Interviewer: A tyrosine stands out on one strand of our target, a GyrI-like domain-containing protein from Bacillota, where several side chains of the starting binder meet it.

The target sequence is: MADKSKHVEGELNKDNLAYTIMIRQPEFVTNHFFNEIIEAVKNKKPHELLNRVKFQVIKEGKCVQMLHVGSYDNEPASFNKIHNYCKENNLTRLSKKHREIYISDFRKTEPNKLKTVLRIKVK

The starting binder is: EEEEEEEELLELKVEEVEDEPVFVIAVEVKSKPPPAAPPSKGSKELQAAIEALEELADRTGFKGGPIYVEFDD

In silico complex, binder last:
């Protein structure tokens, strides 16, 4: 089964999940300014991924979230809390996507001290 | 009158929020790390994507905000 199928992928067990990596930008960065910068970077440090970088506005609307403290391996426990909250409050998850916001610098933080916001879109 | 230890309650509490629009620089990666791997230690594509985005932010003299990752479950 191809790993590109959204139905087969679910949220569960696929090592080949697709994901989008994003860095938030201040409001003064415009699409035009971004295009100037990306061209300058391409000229100095060519990198094939740069051709796929986009500047965009993102919004999910109504969400349920919580701070997850600790190793990523324990995220299912935090998602269970989110799921129970939704059930108790008659909220329905709108998509099979979720967002993680890395509060701590995961590249230099011990796993048991990681802080990550886990967020899903609801209605 | 008690008005202390409020911050620890906020850290562990599930909450509803209205996600406001944000501006991002973003790249989609089709090959991804397993959930057990940290994003910074996932696939070489994840690591390269993070580095490319950070180089853009650093070169412009702005650092941007925290790293967001959106997973298709």
């Amino acid at each position: 089964m191809a790993d590109k199928s959204k139905h087969v992928e679910g949220e569960l067990n696929k090592d080949n999940l697709a994901y989008t990596i994003m860095i938030r930008q201040p409001e003064f960065v415009t699409n035009h300014f971004f295009n100037e910068i990306i061209e300058a970077v391409k000229n100095k440090k060519p990198h094939e991924l740069l051709n796929r970088v986009k500047f965009q506005v993102i919004k999910e609307g109504k969400c349920v979230q919580m701070l997850h403290v600790g190793s990523y391996d324990n995220e299912p426990a935090s998602f269970n809390k989110i799921h129970n909250y939704c059930k108790e409050n008659n909220l329905t998850r709108l998509s099979k996507k979720h967002r993680e916001i890395y509060i701590s610098d995961f590249r230099k933080t011990e796993p048991n001290k990681l802080k990550t916001v886990l967020r899903i879109k609801v209605k | 009158e008690e008005e202390e230890e409020e911050e620890e309650l906020l850290e562990l509490k599930v909450e509803e929020v209205e996600d406001e629009p944000v501006f991002v620089i973003a790249v989609e990666v089709k090959s991804k790390p397993p959930p057990a791997a940290p994003p910074s230690k996932g696939s070489k594509e994840l690591q390269a994507a993070i580095e490319a985005l950070e180089e853009l932010a650093d070169r412009t003299g702005f650092k941007g905000g925290p790293i967001y990752v959106e997973f298709d479950d």

What kind of evidence are we discussing?

Designer: Structures and binding outcomes alike are computed, not measured. That tyrosine is target Y19. The binder pairs its two strands with target strands and lays a helix against target I21, I23 and V53. Every mutation is in the binder, and each variant is compared with the template, the best design so far.

Interviewer: Should V17Y with Y68S go into affinity maturation?

Designer: That is optional; predicted binding seems unaffected. On the first strand, Y17 trades a backbone bond with target C63 for one with G61. On the second, S68 loses side-chain contact with target M22 but keeps the backbone bond, which may matter more than the ring.

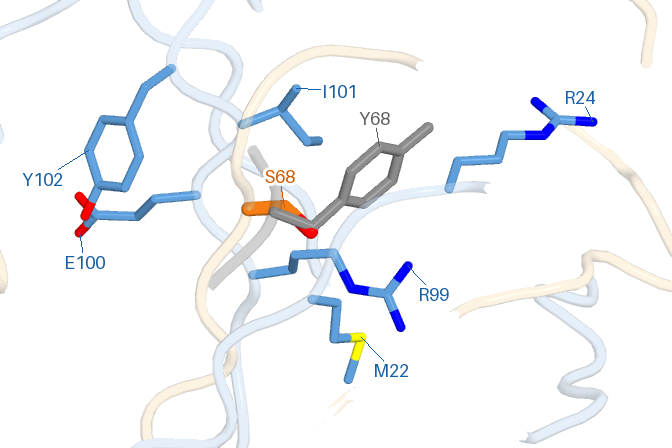
Y68S near target M22, R99 and I101, with the old side chain gray, the new one orange and target residues blue. The close-ups each come from a single predicted structure, whose polar contacts are dashed; the description keeps to bonds found in a majority of the models.

Interviewer: Are E18Q, A48S and P66M bad news for binding?

Designer: Neither good nor bad, by prediction. Q18 leaves target K62, and helix position 48 hardly engages the target either way. In the loop, M66 keeps target I101 and adds I103 and a backbone bond with R24, without net benefit. The template stays.

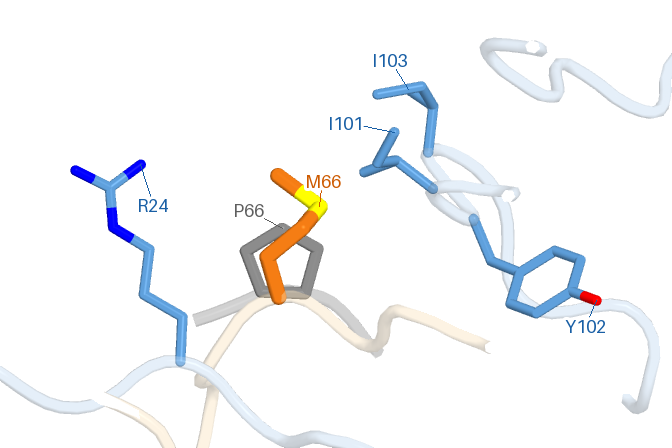
P66M beside target R24, I101 and I103.

Interviewer: Suppose V17R and P33L were present. Would this be a poorer binder?

Designer: No, it is predicted to be about as good. R17 leaves target C63 and forms a salt bridge with E60, but also approaches the positive R119, so attraction and repulsion may cancel. Loop position 33 loses only a glancing contact.

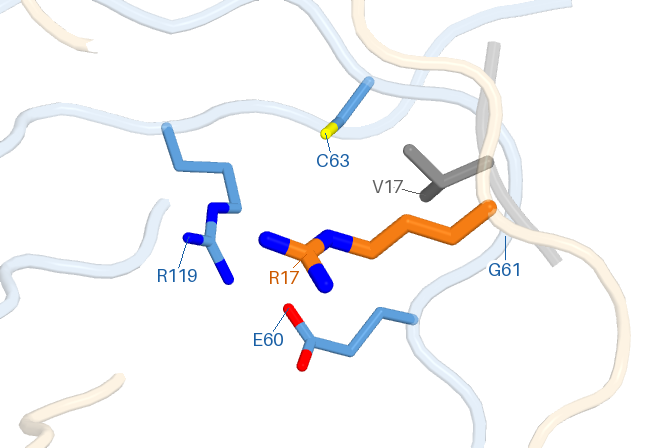
V17R near target E60 and R119, with the old binder laid onto the new pose.

Interviewer: True or false: the E16N, S40G, L56E variant binds less tightly than the template.

Designer: False; modelled binding is roughly equal. N16 leaves target Y85 and L91, while loop residue G40 only grazes the surface. On the helix, E56 gives up hydrophobic contacts with target I37, I38, V41 and V53, but hydrogen-bonds to H47 and lies against L49 and L50, perhaps compensating.

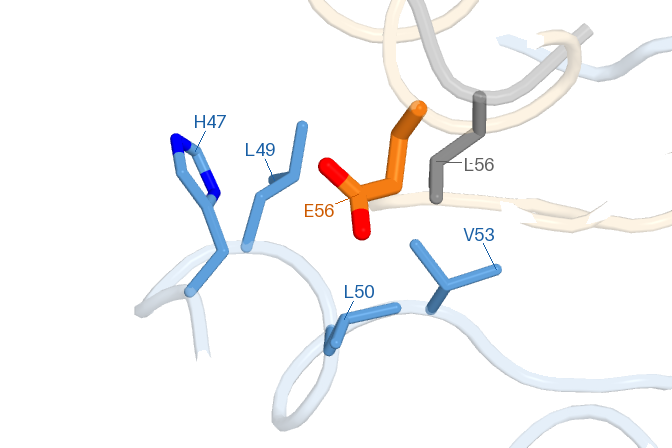
L56E near target H47, L49 and L50, with the old binder laid onto the new pose.

Interviewer: Does binding survive E16L and P38M intact?

Designer: Yes, it is predicted to. L16 exchanges target Y85 and L91 for K62, and loop residue M38, previously unengaged, just brushes target Y72 and D73. Neither greasy side chain seems to find a pocket.

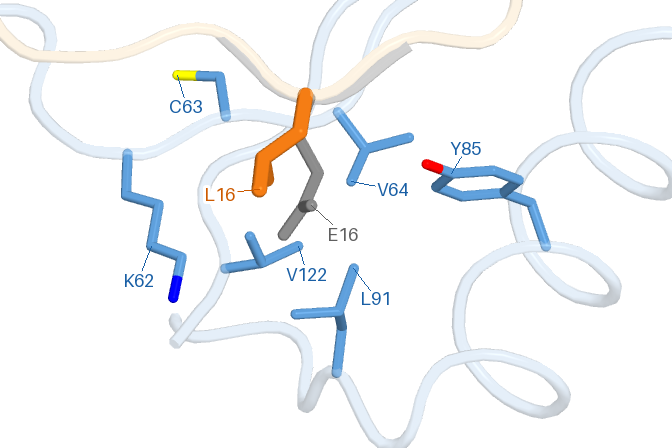
E16L among target K62, Y85 and L91.

Interviewer: Do E28K and P35A belong in a maturation round?

Designer: They are optional, with no change expected in binding. Strand position 28 skims target Y19, T20 and R52 with either charge, and loop residue A35 loses a faint touch on target Y72. Both look peripheral here.

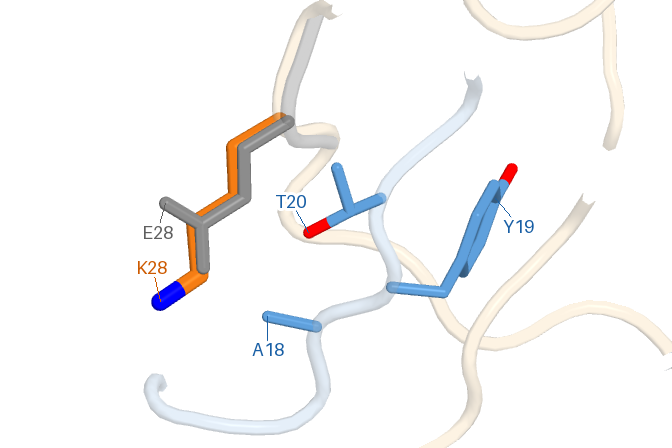
E28K beside target A18, Y19 and T20.

Interviewer: Do V22Y and V27L spell trouble for binding?

Designer: No, the prediction is good news, and this becomes the template. Y22 keeps valine's contacts with target R24 and I58 and adds hydrogen bonds to E60 and R99. Further along the strand, L27 keeps its backbone bond with target I21 but loses V53. A long side chain with a polar tip plausibly suits that charged patch, though neither mutation is tested alone.

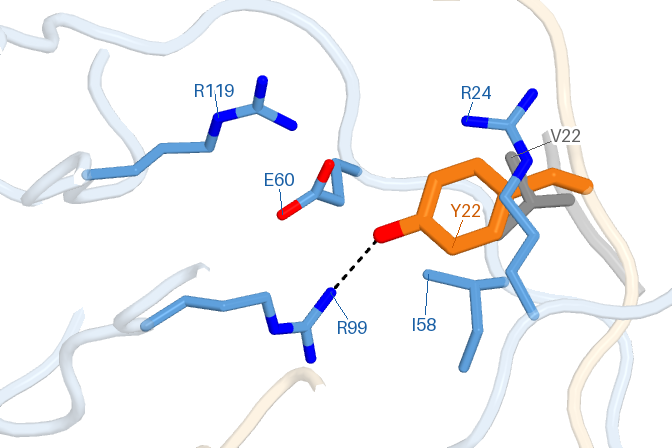
V22Y among target R24, I58, E60 and R99.

Interviewer: With V29G and V69I present, would the binder be poorer?

Designer: No, it is predicted to be better, and both carry forward. G29 bonds to the backbone of target L17 instead of Y19. On the second strand, I69 keeps target Y19, Y102 and the E100 backbone bond, but loses I21. The binder also resettles: its L12 replaces its V14 against target M66, K81 and I82. That suggests the first strand slides into a more favorable register, though I cannot credit either mutation alone.

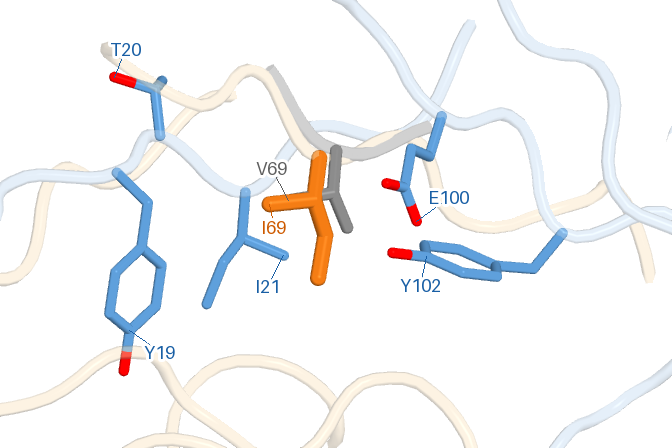
V69I near target Y19, I21, E100 and Y102.

Interviewer: True or false: R59D with D72L binds less tightly than this template.

Designer: True, according to the prediction, so both are dropped. On the helix, D59 turns repulsion from target K44 into a salt bridge but loses I37. At the second strand's end, L72 moves from target K97 to K96. Lost hydrophobic contact, or removing an acid near those lysines, may outweigh the new bridge.

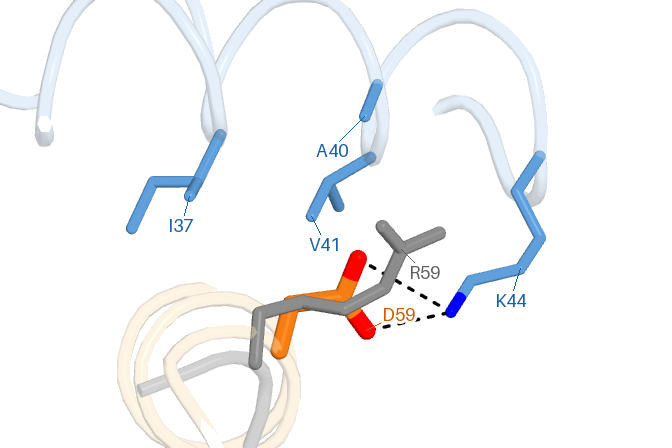
R59D near target I37, V41 and K44.

Interviewer: Does binding come through E20D and P38E intact?

Designer: No, computed binding weakens, and the template stays. Binder E20 has a salt bridge with target R24 and a backbone bond with I58; D20 holds neither. E38 loses a slight touch on target F106. The binder also moves, with its V14 displacing its L12 again. Aspartate may be too short to hold this arrangement, although E38 could contribute.

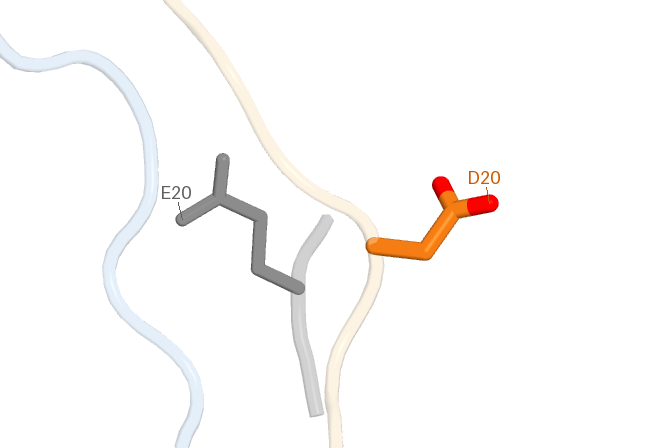
E20D, with the old binder laid onto the new pose and no target residue close enough to be drawn.

Interviewer: Should L27F and E28K go forward to maturation?

Designer: Optional; binding looks unaffected in the model. F27 retains leucine's contacts with target Y19 and I21 and adds R52, so there appears to be room for a ring, without reward. Position 28 only grazes target L17 and A18 with either charge.

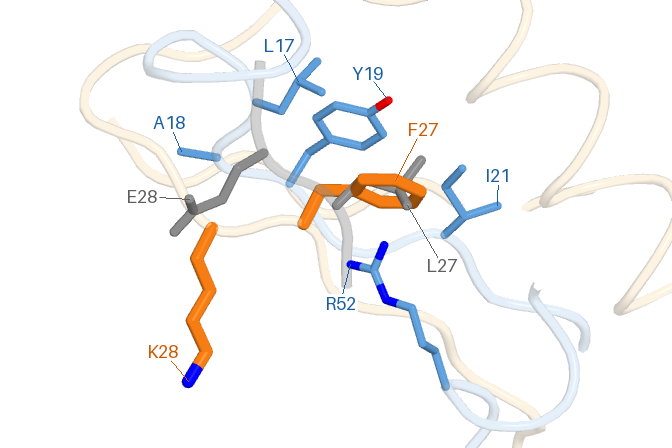
L27F and E28K near target L17, A18, Y19, I21 and R52.

Interviewer: Are F23N and P33Y bad news?

Designer: Yes, predicted binding falls, so neither is kept. Binder F23 nestles among target I23, Q25, V29, F34 and F55. N23 keeps only F55 as a packing partner, though it bonds to the backbones of Q25 and V29. Y33 loses proline's contact with target Y19, and binder L12 is dislodged as the pose changes. A small polar residue probably fills that hydrophobic pocket poorly, but the loop mutation may share the blame.

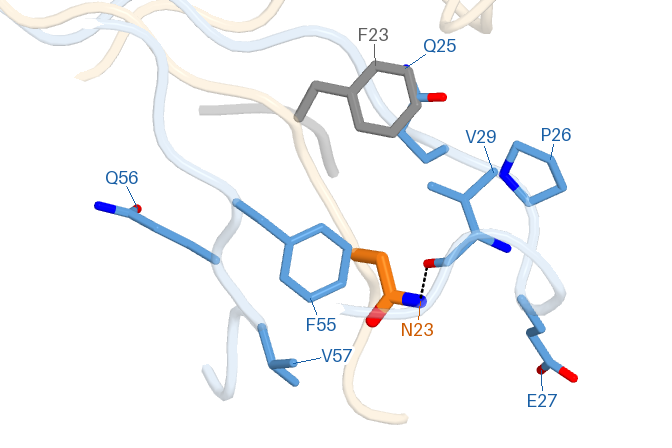
F23N near target Q25, V29 and F55, with the old binder laid onto the new pose.

Interviewer: Suppose E28D and D73S were present. Would binding be poorer?

Designer: No, it is expected to be about as good. D28 remains marginal. At the binder's tail, S73 loses the salt bridge with target R93 and the bonds to K96 and H98. The contacts don't explain why that costs so little.

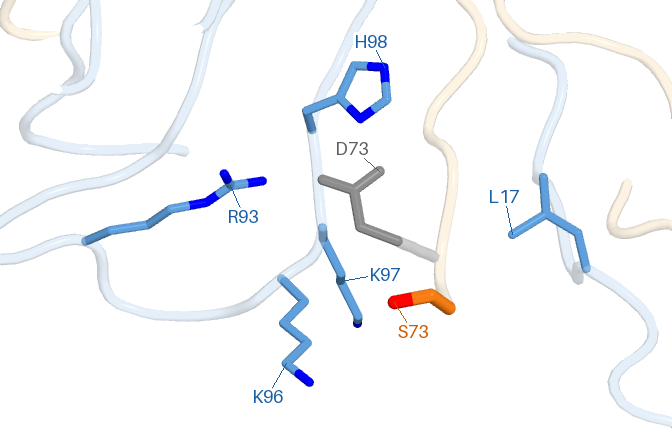
D73S near target R93, K96 and H98.

Interviewer: True or false: the E1Q, P39Y, F71Q variant binds less tightly than the template.

Designer: False; it is predicted to bind more tightly and becomes the template. Position 1 stays clear of the target. Y39 brings an unengaged loop position against target K108, T109 and E110, and binder P34 gains target F106. Q71 gives up target Y19 and E100 but keeps its backbone bond with H98. The added loop contact is a plausible cause, though nothing isolates it.

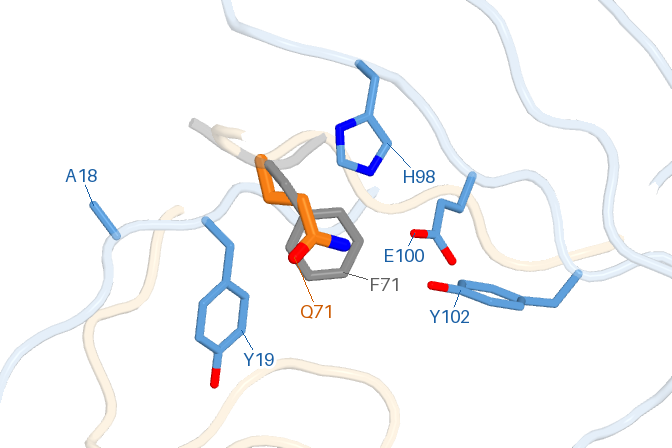
F71Q near target Y19, H98 and E100.

Interviewer: Does binding survive K13N, Y68I and D73Q?

Designer: Yes, intact in the prediction, and the template stays. N13 adds a hydrogen bond to target Q65. I68 trades target R24 for R99 while holding M22 and I101. Q73 loses the salt bridge with target R93. All keep their backbone bonds, which may explain the tolerance.

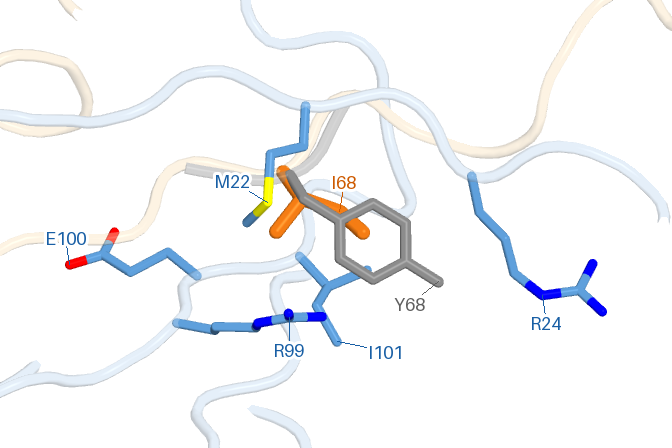
Y68I near target M22, R24, R99 and I101.

Interviewer: Should V17R, L56I and Y68I enter maturation?

Designer: Optional; modelled binding is much the same. R17 again bridges to target E60 while facing like charges, now R24 and R119. I56 stays on the hydrophobic patch, exchanging target V41 for F34. I68 again swaps target R24 for R99. These look like even trades.

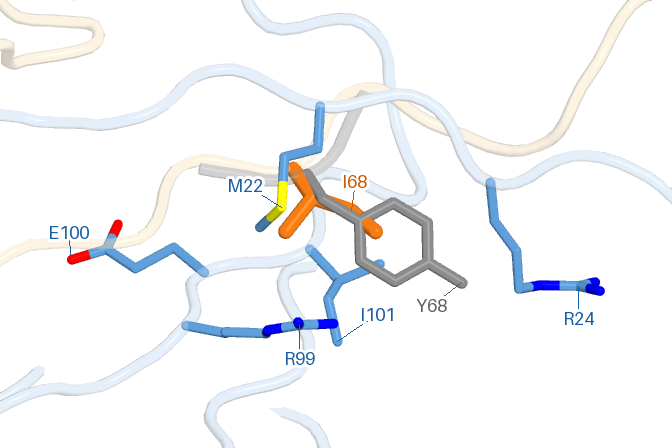
Y68I beside target M22, R99 and I101.

Interviewer: Would P21G and I67M be bad news for binding?

Designer: Yes, they are predicted to weaken it, and both are dropped. G21 keeps the backbone bond with target Q25 but loses proline's packing against Q25, P26 and F55. In the loop, M67 keeps target Y102 and trades I23 for I21 and F106. Binder F23 also loses side-chain contact with target I23. Lost packing and glycine's flexibility could both loosen this region.

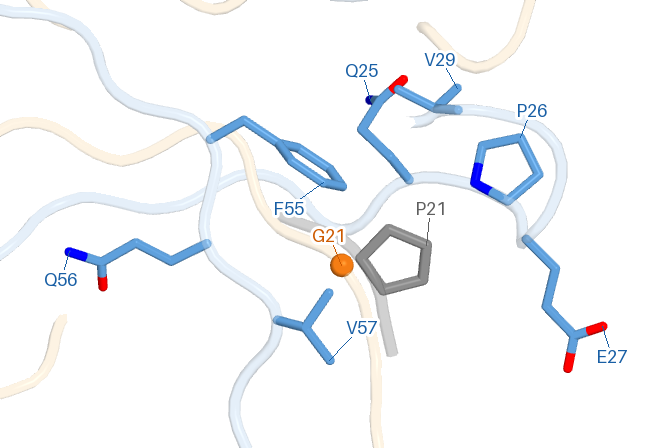
P21G near target Q25, P26 and F55.

Interviewer: Which design is best overall?

Designer: The one carrying E1Q, V22Y, V27L, V29G, P39Y, V69I and F71Q. Its predicted binding is far better than the start's, and its modelled interface is confident.

Its sequence is: QEEEEEEELLELKVEEVEDEPYFVIALEGKSKPPPAAPYSKGSKELQAAIEALEELADRTGFKGGPIYIEQDD

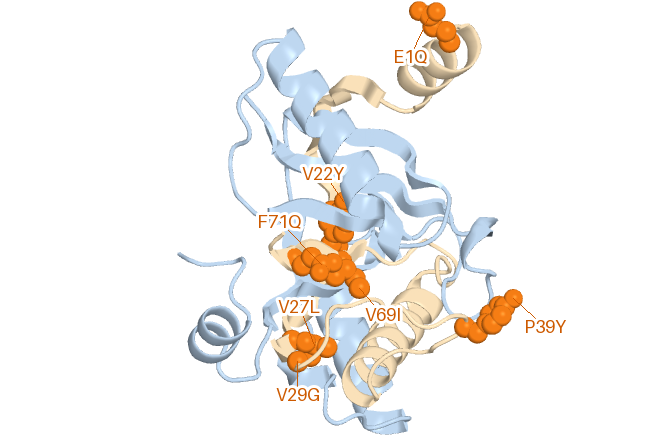
The final complex, with the target pale blue, the binder pale orange and side chains that differ from the start as orange spheres.

Interviewer: So what does this target want from a binder?

Designer: The predictions favor backbone pairing along both binder strands, in the register that puts binder L12 against target M66, I82 and Y85. They favor hydrophobic side chains at binder 21 and 23, against target F55, and at 27 and 69, against target Y19 and I21. The helix adds L53 against target I21, I23 and V53. Polar reach suits the charged patches: binder E20 meets target R24, and Y22 meets target R99. A tyrosine at binder 39 reaches the target loop around T109.

Binder positions 17, 28, 56, 68 and 73 tolerate the substitutions tried, and a new salt bridge is no guarantee of gain. The predictions argue against shortening E20, making F23 small and polar, or stripping P21 to glycine, and against R59D with D72L. Since mutations always come in groups, each single-position lesson remains an inference.